# Substitutions in a minibinder against a Chlamydiota protein

The target is an N-acetyltransferase domain-containing protein from Chlamydiota.

Target sequence: MNLETDFDIRYSTMDDFRYLKEWFTDERAVDDYPFSEKEKEEALKNWIGFSKFKASLTGLLGDAPVAIGTLFLMPYRKVAHHCSFYLMVDPKYRRQGIGTMMVKNLINLAKTRFRLEAVHVEVFEPSGLIPILKKLHFVEIIRQQNFVKVHGESRARLVWEVRT

Starting binder: MASFDELFRALMRFDADALFLLIEIVIRLKELRGSSPEDREEAIEQIRRVMERAEPRIGDSDPDMREELRELEKELRKFE

In silico complex, binder last:
């Protein structure tokens, strides 16, 4: 499939929870997120819950959902001028440029619909998201070495930011 | 620090519906500031309805959410 002609975006719905659940059955999926396997189901319900604000996008390749990216809007006015995001790409469709297209659309959503001033994202190093963030002009603003342990290995916590 | 940790922990600790109602009020107040005069009365009423749903769900045990709701009510009154 040609990504430029076959890739499309729609707003997510609560029904898209099924795709997040499916993509998180991959045994390594929770390794890149701050929630545990025990917390996973509730975390994913809350994640897709942002679809009620039209803050979540589902990426399609043809008719097949292949990614969900979601802006996490803030409930406090003092920090509501920026947001963060989560992104999940179907493990079967990774490294085909889908992540880049999703982050581009999330930045545009933050800028045009919500008129936000910045978008940031938490990343545990190493991550396939980092090359995408660099390409899309995010800047690393926080680095905390040895912040998380995953399977006995220490990983750095990074925060990357782009102004919108 | 990073909104992921704080928002995630808040969602796991609190009634997520209360947080989503606060988020909705923030969004609607931003839209109210950009609304035309003929649309304002309905927009104010819709925000008030969301505030009424949020108040009982916040409860006495979360003073930060109660303070935020109170500040949002003060902001709404500027348009009344």
């Amino acid at each position: 499939m040609n990504l430029e002609t076959d890739f499309d975006i729609r707003y997510s719905t609560m029904d898209d929870f099924r795709y997040l659940k499916e993509w998180f059955t991959d045994e390594r999926a929770v390794d890149d997120y701050p929630f545990s396997e025990k917390e996973k189901e509730e975390a994913l319900k809350n994640w897709i819950g942002f679809s009620k604000f039209k803050a979540s996008l589902t990426g399609l390749l043809g008719d097949a959902p292949v990614a969900i990216g979601t802006l996490f809007l803030m409930p406090y006015r003092k920090v509501a001028h920026h947001c963060s995001f989560y992104l999940m790409v179907d493990p079967k469709y990774r490294r085909q440029g889908i992540g880049t297209m999703m982050v581009k659309n999330l930045i545009n959503l933050a800028k045009t619909r919500f008129r936000l001033e910045a978008v940031h994202v938490e990343v545990f190093e190493p991550s396939g998201l980092i090359p995408i963030l660099k390409k899309l002009h995010f800047v690393e603003i926080i680095r905390q070495q040895n912040f998380v342990k995953v399977h006995g290995e220490s990983r750095a916590r990074l925060v990357w930011e782009v102004r919108t | 620090m990073a909104s992921f940790d704080e928002l995630f922990r808040a969602l796991m600790r609190f009634d997520a519906d209360a947080l989503f109602l606060l988020i909705e009020i923030v969004i609607r107040l931003k839209e109210l500031r950009g609304s035309s005069p003929e649309d304002r009365e309905e927009a104010i009423e819709q925000i008030r309805r969301v505030m009424e749903r949020a108040e009982p769900r916040i409860g006495d045990s979360d003073p930060d959410m109660r303070e935020e709701l109170r500040e949002l009510e003060k902001e709404l009154r500027k348009f009344e």

Every structure and outcome here is predicted by computation rather than measured.

## L to M at position 7, A to H at 16, E to I at 24

How does a variant with these substitutions in binder helices 1 and 2 fare?

It greatly underperforms the start in silico and cannot be placed reliably. Binder L7 originally rests against target F72 and P75, while A16 and E24 only graze target N46 and F53. Disturbed packing at position 7 or a crowded histidine could be responsible.

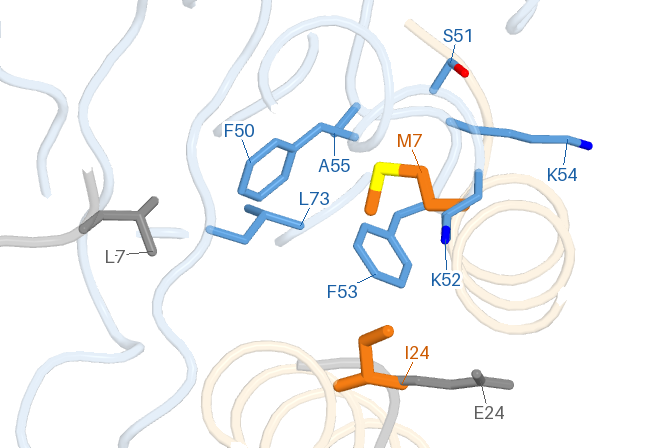
L to M at 7 and E to I at 24, overlaid on the earlier pose near target F50, F53 and L73, with old side chains gray, new ones orange and target residues blue. Throughout, dashed lines are the polar contacts of just the one model drawn; some don't hold up in repeat predictions, and the text doesn't count them.

## L to Y at position 22, I to N at 23, K to M at 30

What happens when these three residues of helix 2 change together?

The predicted loss is large, and no dependable pose remains. Binder I23 sits among target F50, F53, L73 and P75, a nonpolar patch that probably suits asparagine poorly. Methionine also cannot reproduce binder K30's side-chain hydrogen bonds to the backbone of target F114 and R115.

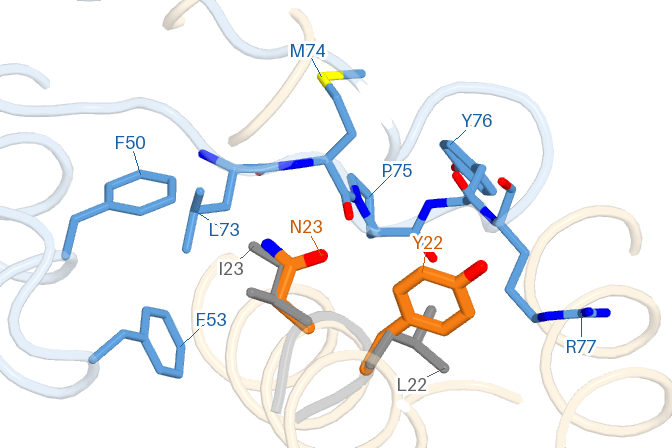
I to N at 23 and L to Y at 22, overlaid on the earlier pose near target F50, F53 and P75.

## F to L at position 20

Can leucine stand in for this phenylalanine in helix 2?

The substitution is expected to reduce affinity sharply, leaving the binder's placement uncertain. Binder F20 lies across target N46, G49, F50 and F53. Leucine is also hydrophobic, so the ring's size and flatness probably matter: it can cover the shallow surface that glycine leaves on a helix.

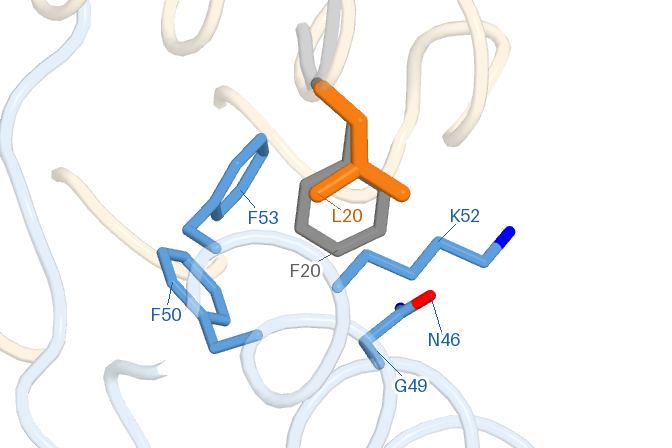
F to L at 20, beside target N46, G49, F50 and F53.

## F to E at position 4, L to V at 7, L to N at 11

What does a more polar helix 1 do?

The modelled interface deteriorates severely, with no credible arrangement of the complex. At the start, binder F4 meets target F72, S84 and Y86, and binder L7 and L11 extend the packing to target P75 and N46. Together the substitutions likely strip away too much hydrophobic surface.

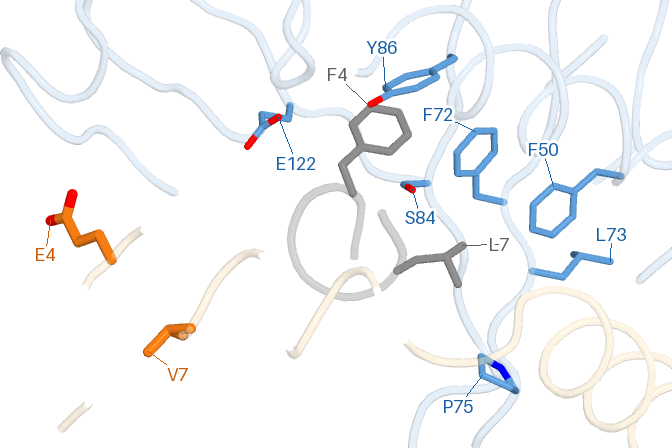
F to E at 4 and L to V at 7, overlaid on the earlier pose near target F72, P75 and Y86.

## A to Y at position 2, L to F at 19, K to M at 30, E to M at 68

How do these changes to the opening loop and helices 2 and 4 combine?

They bring a large predicted loss and an unresolved pose. The methionines give up polar groups that hydrogen-bond to the backbone of target F114, R115 and R77, and binder F19 may crowd target P75. Binder A2 has no stable contact to lose.

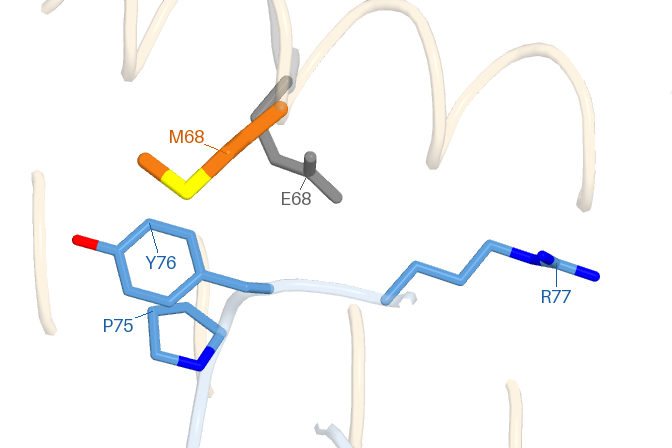
E to M at 68, beside target P75, Y76 and R77.

## K to E at position 30, R to S at 33, E to D at 68

What follows from altering these charged residues in helices 2 and 4?

The variant underperforms heavily in silico and finds no reliable placement, so the start remains the running best. Removing binder R33 should ease repulsion from target R77. That may be outweighed because binder E30 cannot donate lysine's hydrogen bonds, and the shorter D68 may not reach target R77's backbone.

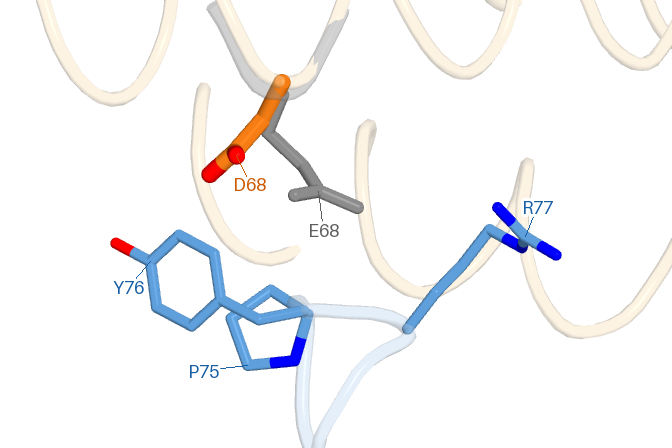
E to D at 68, overlaid on the earlier pose near target Y76 and R77.

## D to P at position 5

What does proline do near the beginning of helix 1?

It gives a predicted gain, and the variant becomes the running best. Binder D5 forms a salt bridge with target R157 but lies near the negative target E122. P5 packs against both, probably relieving repulsion, and a helix's first turn accommodates proline well. Binder F8 also gains contact with target W47, and binder K30 hydrogen-bonds to target A80's backbone.

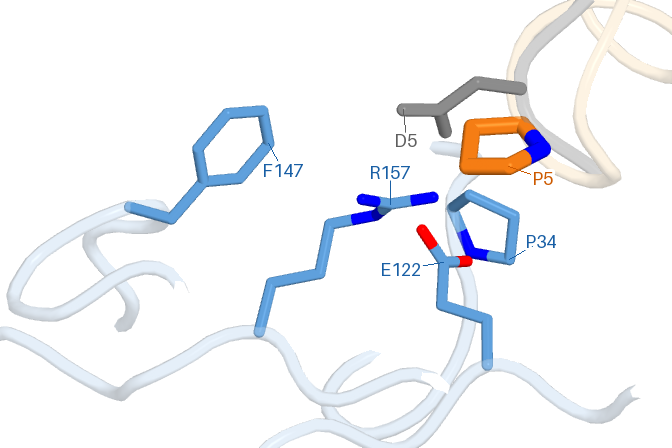
D to P at 5, beside target E122 and R157.

## E to D at position 6, F to M at 8, V to N at 26, E to A at 68

How does this set across helices 1, 2 and 4 compare?

The modelled interface improves, and all four substitutions carry forward. Where binder V26 makes only glancing contacts, N26 hydrogen-bonds to target P75's backbone and meets target A80. This may offset apparent costs: binder D6 approaches the like-charged target E122, binder M8 loses target P34 and F35, and binder A68 keeps target Y76 but drops the hydrogen bond to target R77. No single substitution can be credited.

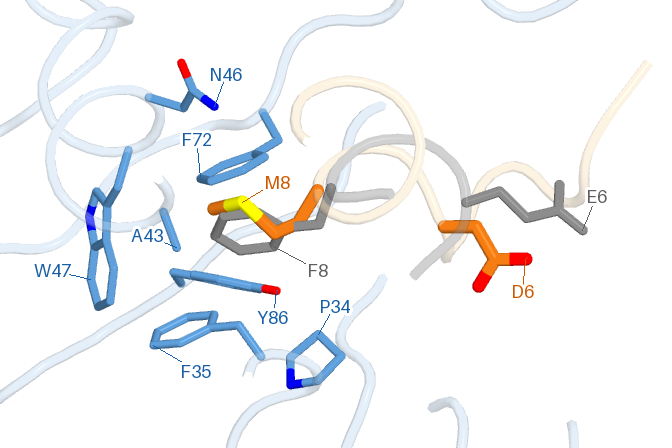
F to M at 8 and E to D at 6, with target A43, W47, F72 and Y86.

## L to M at position 7, M to V at 8, L to Q at 11

What comes of reshaping the middle of helix 1?

Affinity is expected to fall steeply, and the pose becomes uncertain. In the running best, binder M8 reaches target A43, W47, F72 and Y86, and binder L11 touches target N46 and F50. A short valine and a polar glutamine plausibly cover this largely aromatic surface less well.

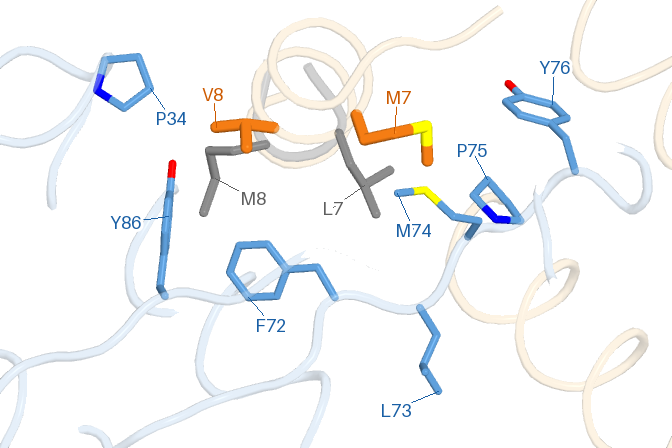
L to M at 7 and M to V at 8, near target F72, P75 and Y86.

## F to I at position 4

Does exchanging this helix 1 ring for a branched side chain matter?

The prediction is essentially unchanged, and F4 stays. By now binder F4 rests on target M74 and V79, whereas I4 contacts target M74, H82, C83 and H120. Binder E24 loses its contact with target F53. Position 4 appears to accept more than one hydrophobic shape.

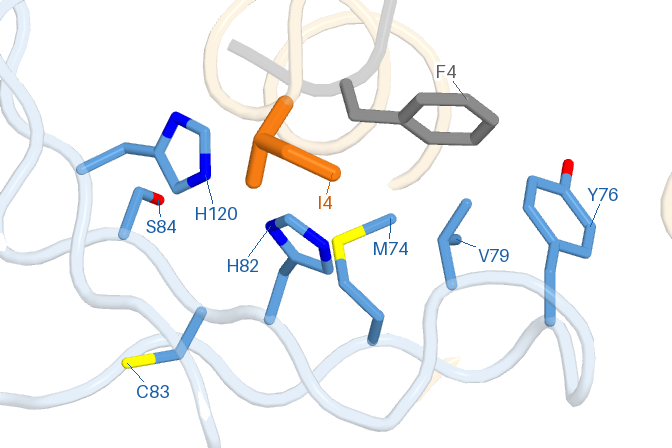
F to I at 4, beside target M74, V79, H82 and H120.

## S to T at position 3

What does an extra methyl group in the opening loop do?

The variant ties with the running best in silico and is not kept. Binder S3 only brushes target R157, while T3 hydrogen-bonds to it and packs against target I142 and V159. Binder D6 gains a salt bridge with target R157. However, binder M1 and L7 lose packing on target Y76, F72 and P75, which may cancel the benefit.

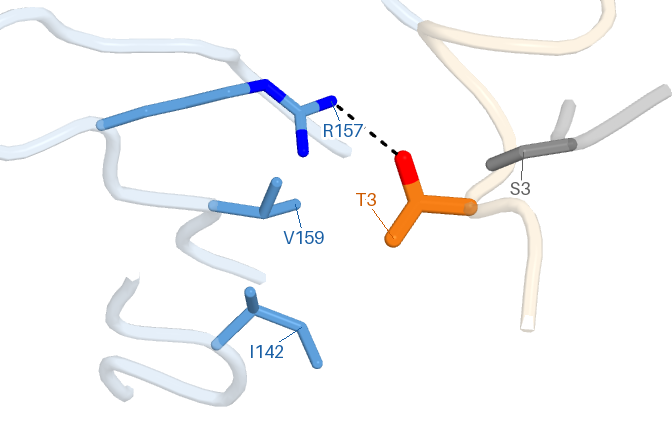
S to T at 3 near target I142, R157 and V159, with the old binder overlaid on the new pose.

## L to A at position 7, M to R at 12, D to N at 64

How do these substitutions in helices 1 and 4 turn out?

A large predicted loss results. Binder A7 no longer reaches target F72 and P75, and binder R12 trades packing against target E39, E42 and A43 for a salt bridge with E39. The charge pair apparently cannot repay the lost packing. Binder position 64 skims target Y76 either way.

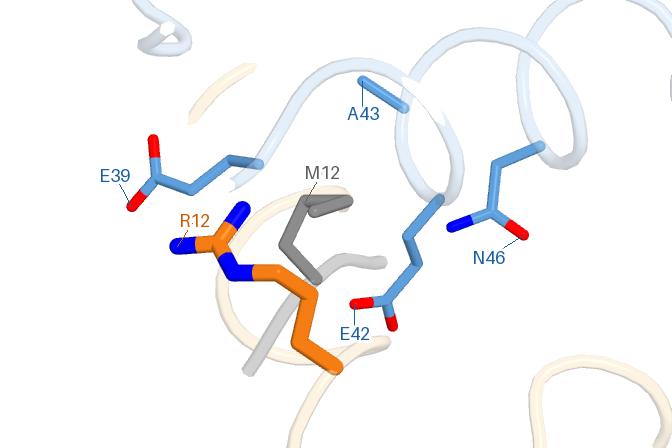
M to R at 12, beside target E39, E42 and A43.

## L to I at position 7, I to V at 23, K to R at 30

What is the effect of three conservative substitutions in helices 1 and 2?

Predicted affinity holds about level, and none is adopted. Binder I7 and V23 keep their predecessors' partners. Binder R30 exchanges a hydrogen bond to target F114's backbone for one to R115's, touches target H81 and pairs with target E117. These added contacts yield no evident net advantage.

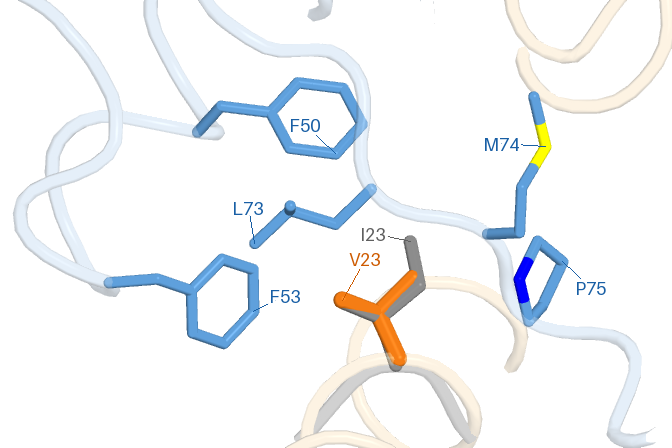
I to V at 23, beside target F50, F53, L73 and P75.

## F to D at position 4, L to T at 22, I to M at 23

How does the binder respond when these three hydrophobic residues are replaced?

Its modelled interface deteriorates drastically, leaving no trustworthy pose. Binder D4 would bring a charge against the nonpolar target M74 and V79, and binder T22 offers less surface to target P75. The flexible binder M23 may also fit less snugly by target F50 and F53.

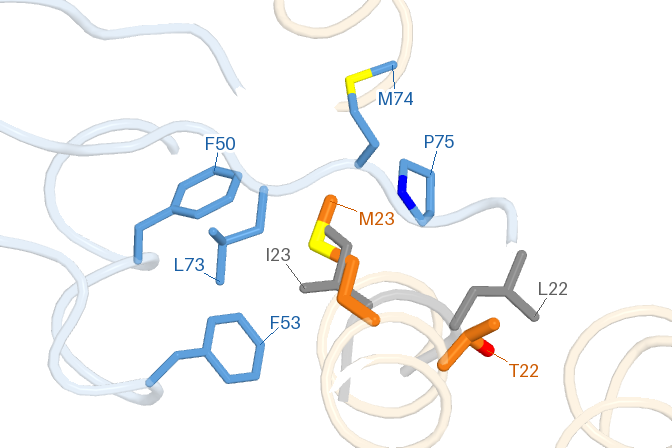
I to M at 23 and L to T at 22, near target F50, F53 and P75.

## S to T at position 3, A to P at 16, I to V at 23

What happens when two previously seen substitutions accompany a proline early in helix 2?

The variant outperforms the running best in silico, and all three carry forward. The pose shifts, and binder P16 packs against target N46, which alanine only grazes. Binder T3 again engages target I142, R157 and V159, while binder V23 keeps target F53, L73 and P75 but leaves F50. Binder L7 loses target F72 and P75. Since T3 and V23 appear earlier in neutral variants, the gain may come from proline or from the combination.

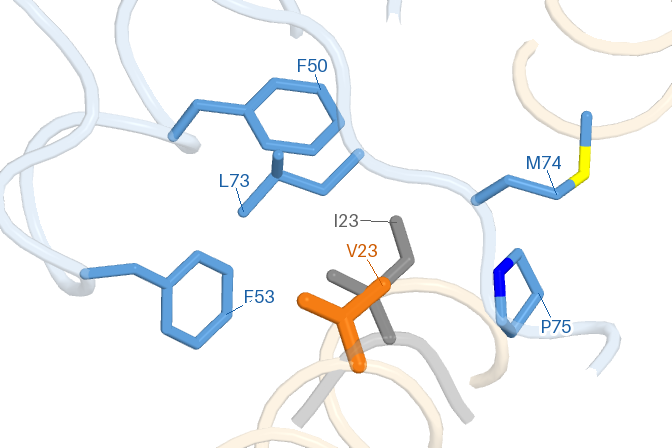
I to V at 23, with target F50, F53, L73 and P75.

## P to L at position 5, L to M at 7, E to Y at 75

Where do these changes in helices 1 and 4 lead?

They are expected to reduce affinity greatly, and the binder cannot be positioned with confidence. Binder P5 fits against target H120, E122 and V159, where leucine may be too bulky. Tyrosine also cannot preserve binder E75's salt bridge with target R77.

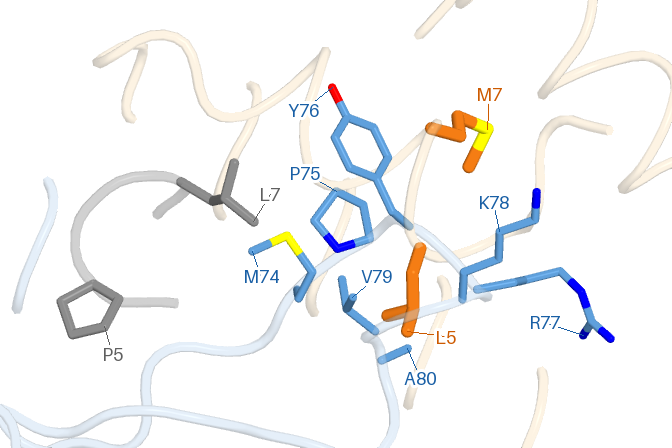
P to L at 5 and L to M at 7, overlaid on the earlier pose, with target M74, Y76 and R77.

## T to I at position 3, L to F at 22, E to D at 71

How does this combination in the opening loop and helices 2 and 4 perform?

It underperforms by a wide margin in silico. Binder I3 lacks threonine's hydroxyl and loses target R157, I142 and V159. The pose shifts, separating binder F4 from target S84 and binder P5 from target H120 and E122. Binder positions 22 and 71 keep their partners, which suggests position 3 as the cause without isolating it.

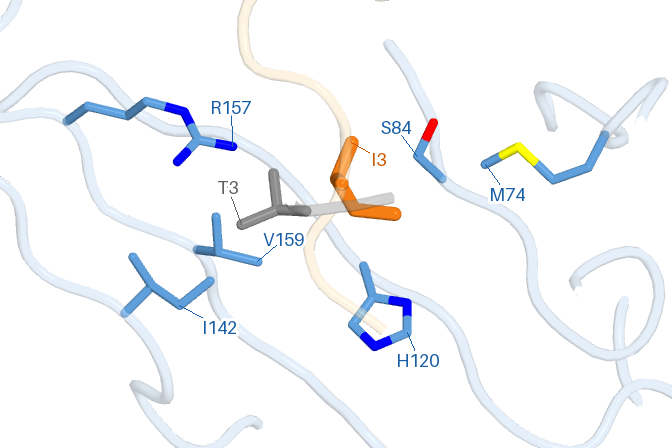
T to I at 3, with target I142, R157 and V159.

## The overall best design

The design combining T3, P5, D6, M8, P16, V23, N26 and A68 far outperforms the start in silico, and its interface is confidently predicted.

Final binder: MATFPDLMRALMRFDPDALFLLVEINIRLKELRGSSPEDREEAIEQIRRVMERAEPRIGDSDPDMREALRELEKELRKFE

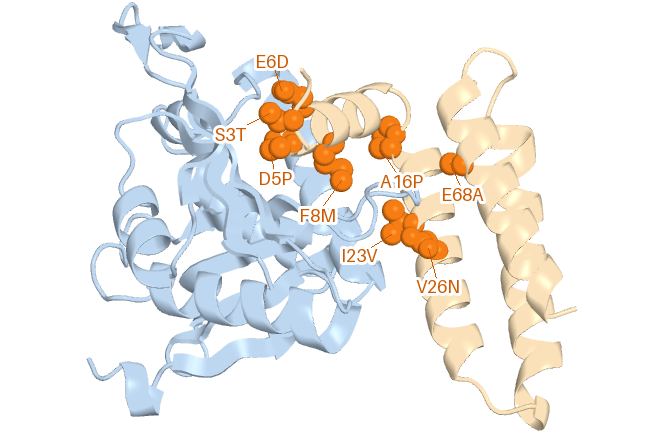
The final complex, with the target pale blue, the binder pale orange and side chains that differ from the start as orange spheres.

## What this target wants from a binder

The predictions favor a hydrophobic face on helix 2 against target F50, F53, L73 and P75. Binder F20 has the clearest support, since even leucine there brings a large predicted loss. Around it sit binder L19, L22, I27 and a branched isoleucine or valine at 23, with P16 against target N46.

At the target's strands, the predictions favor a small hydroxyl-bearing residue at binder position 3, phenylalanine or isoleucine at 4, and proline over aspartate at 5. In the final model, binder L7, M8 and L11 cover target M74, and binder A68 meets target Y76. Salt bridges join binder D6, R9, R13 and E75 to target R157, E122, E39 and R77, respectively.

The predictions disfavor polar or charged residues at binder positions 4, 11 and 23 and smaller side chains at 7, though that evidence comes from combined substitutions. They also suggest avoiding the sacrifice of hydrophobic packing for an extra salt bridge.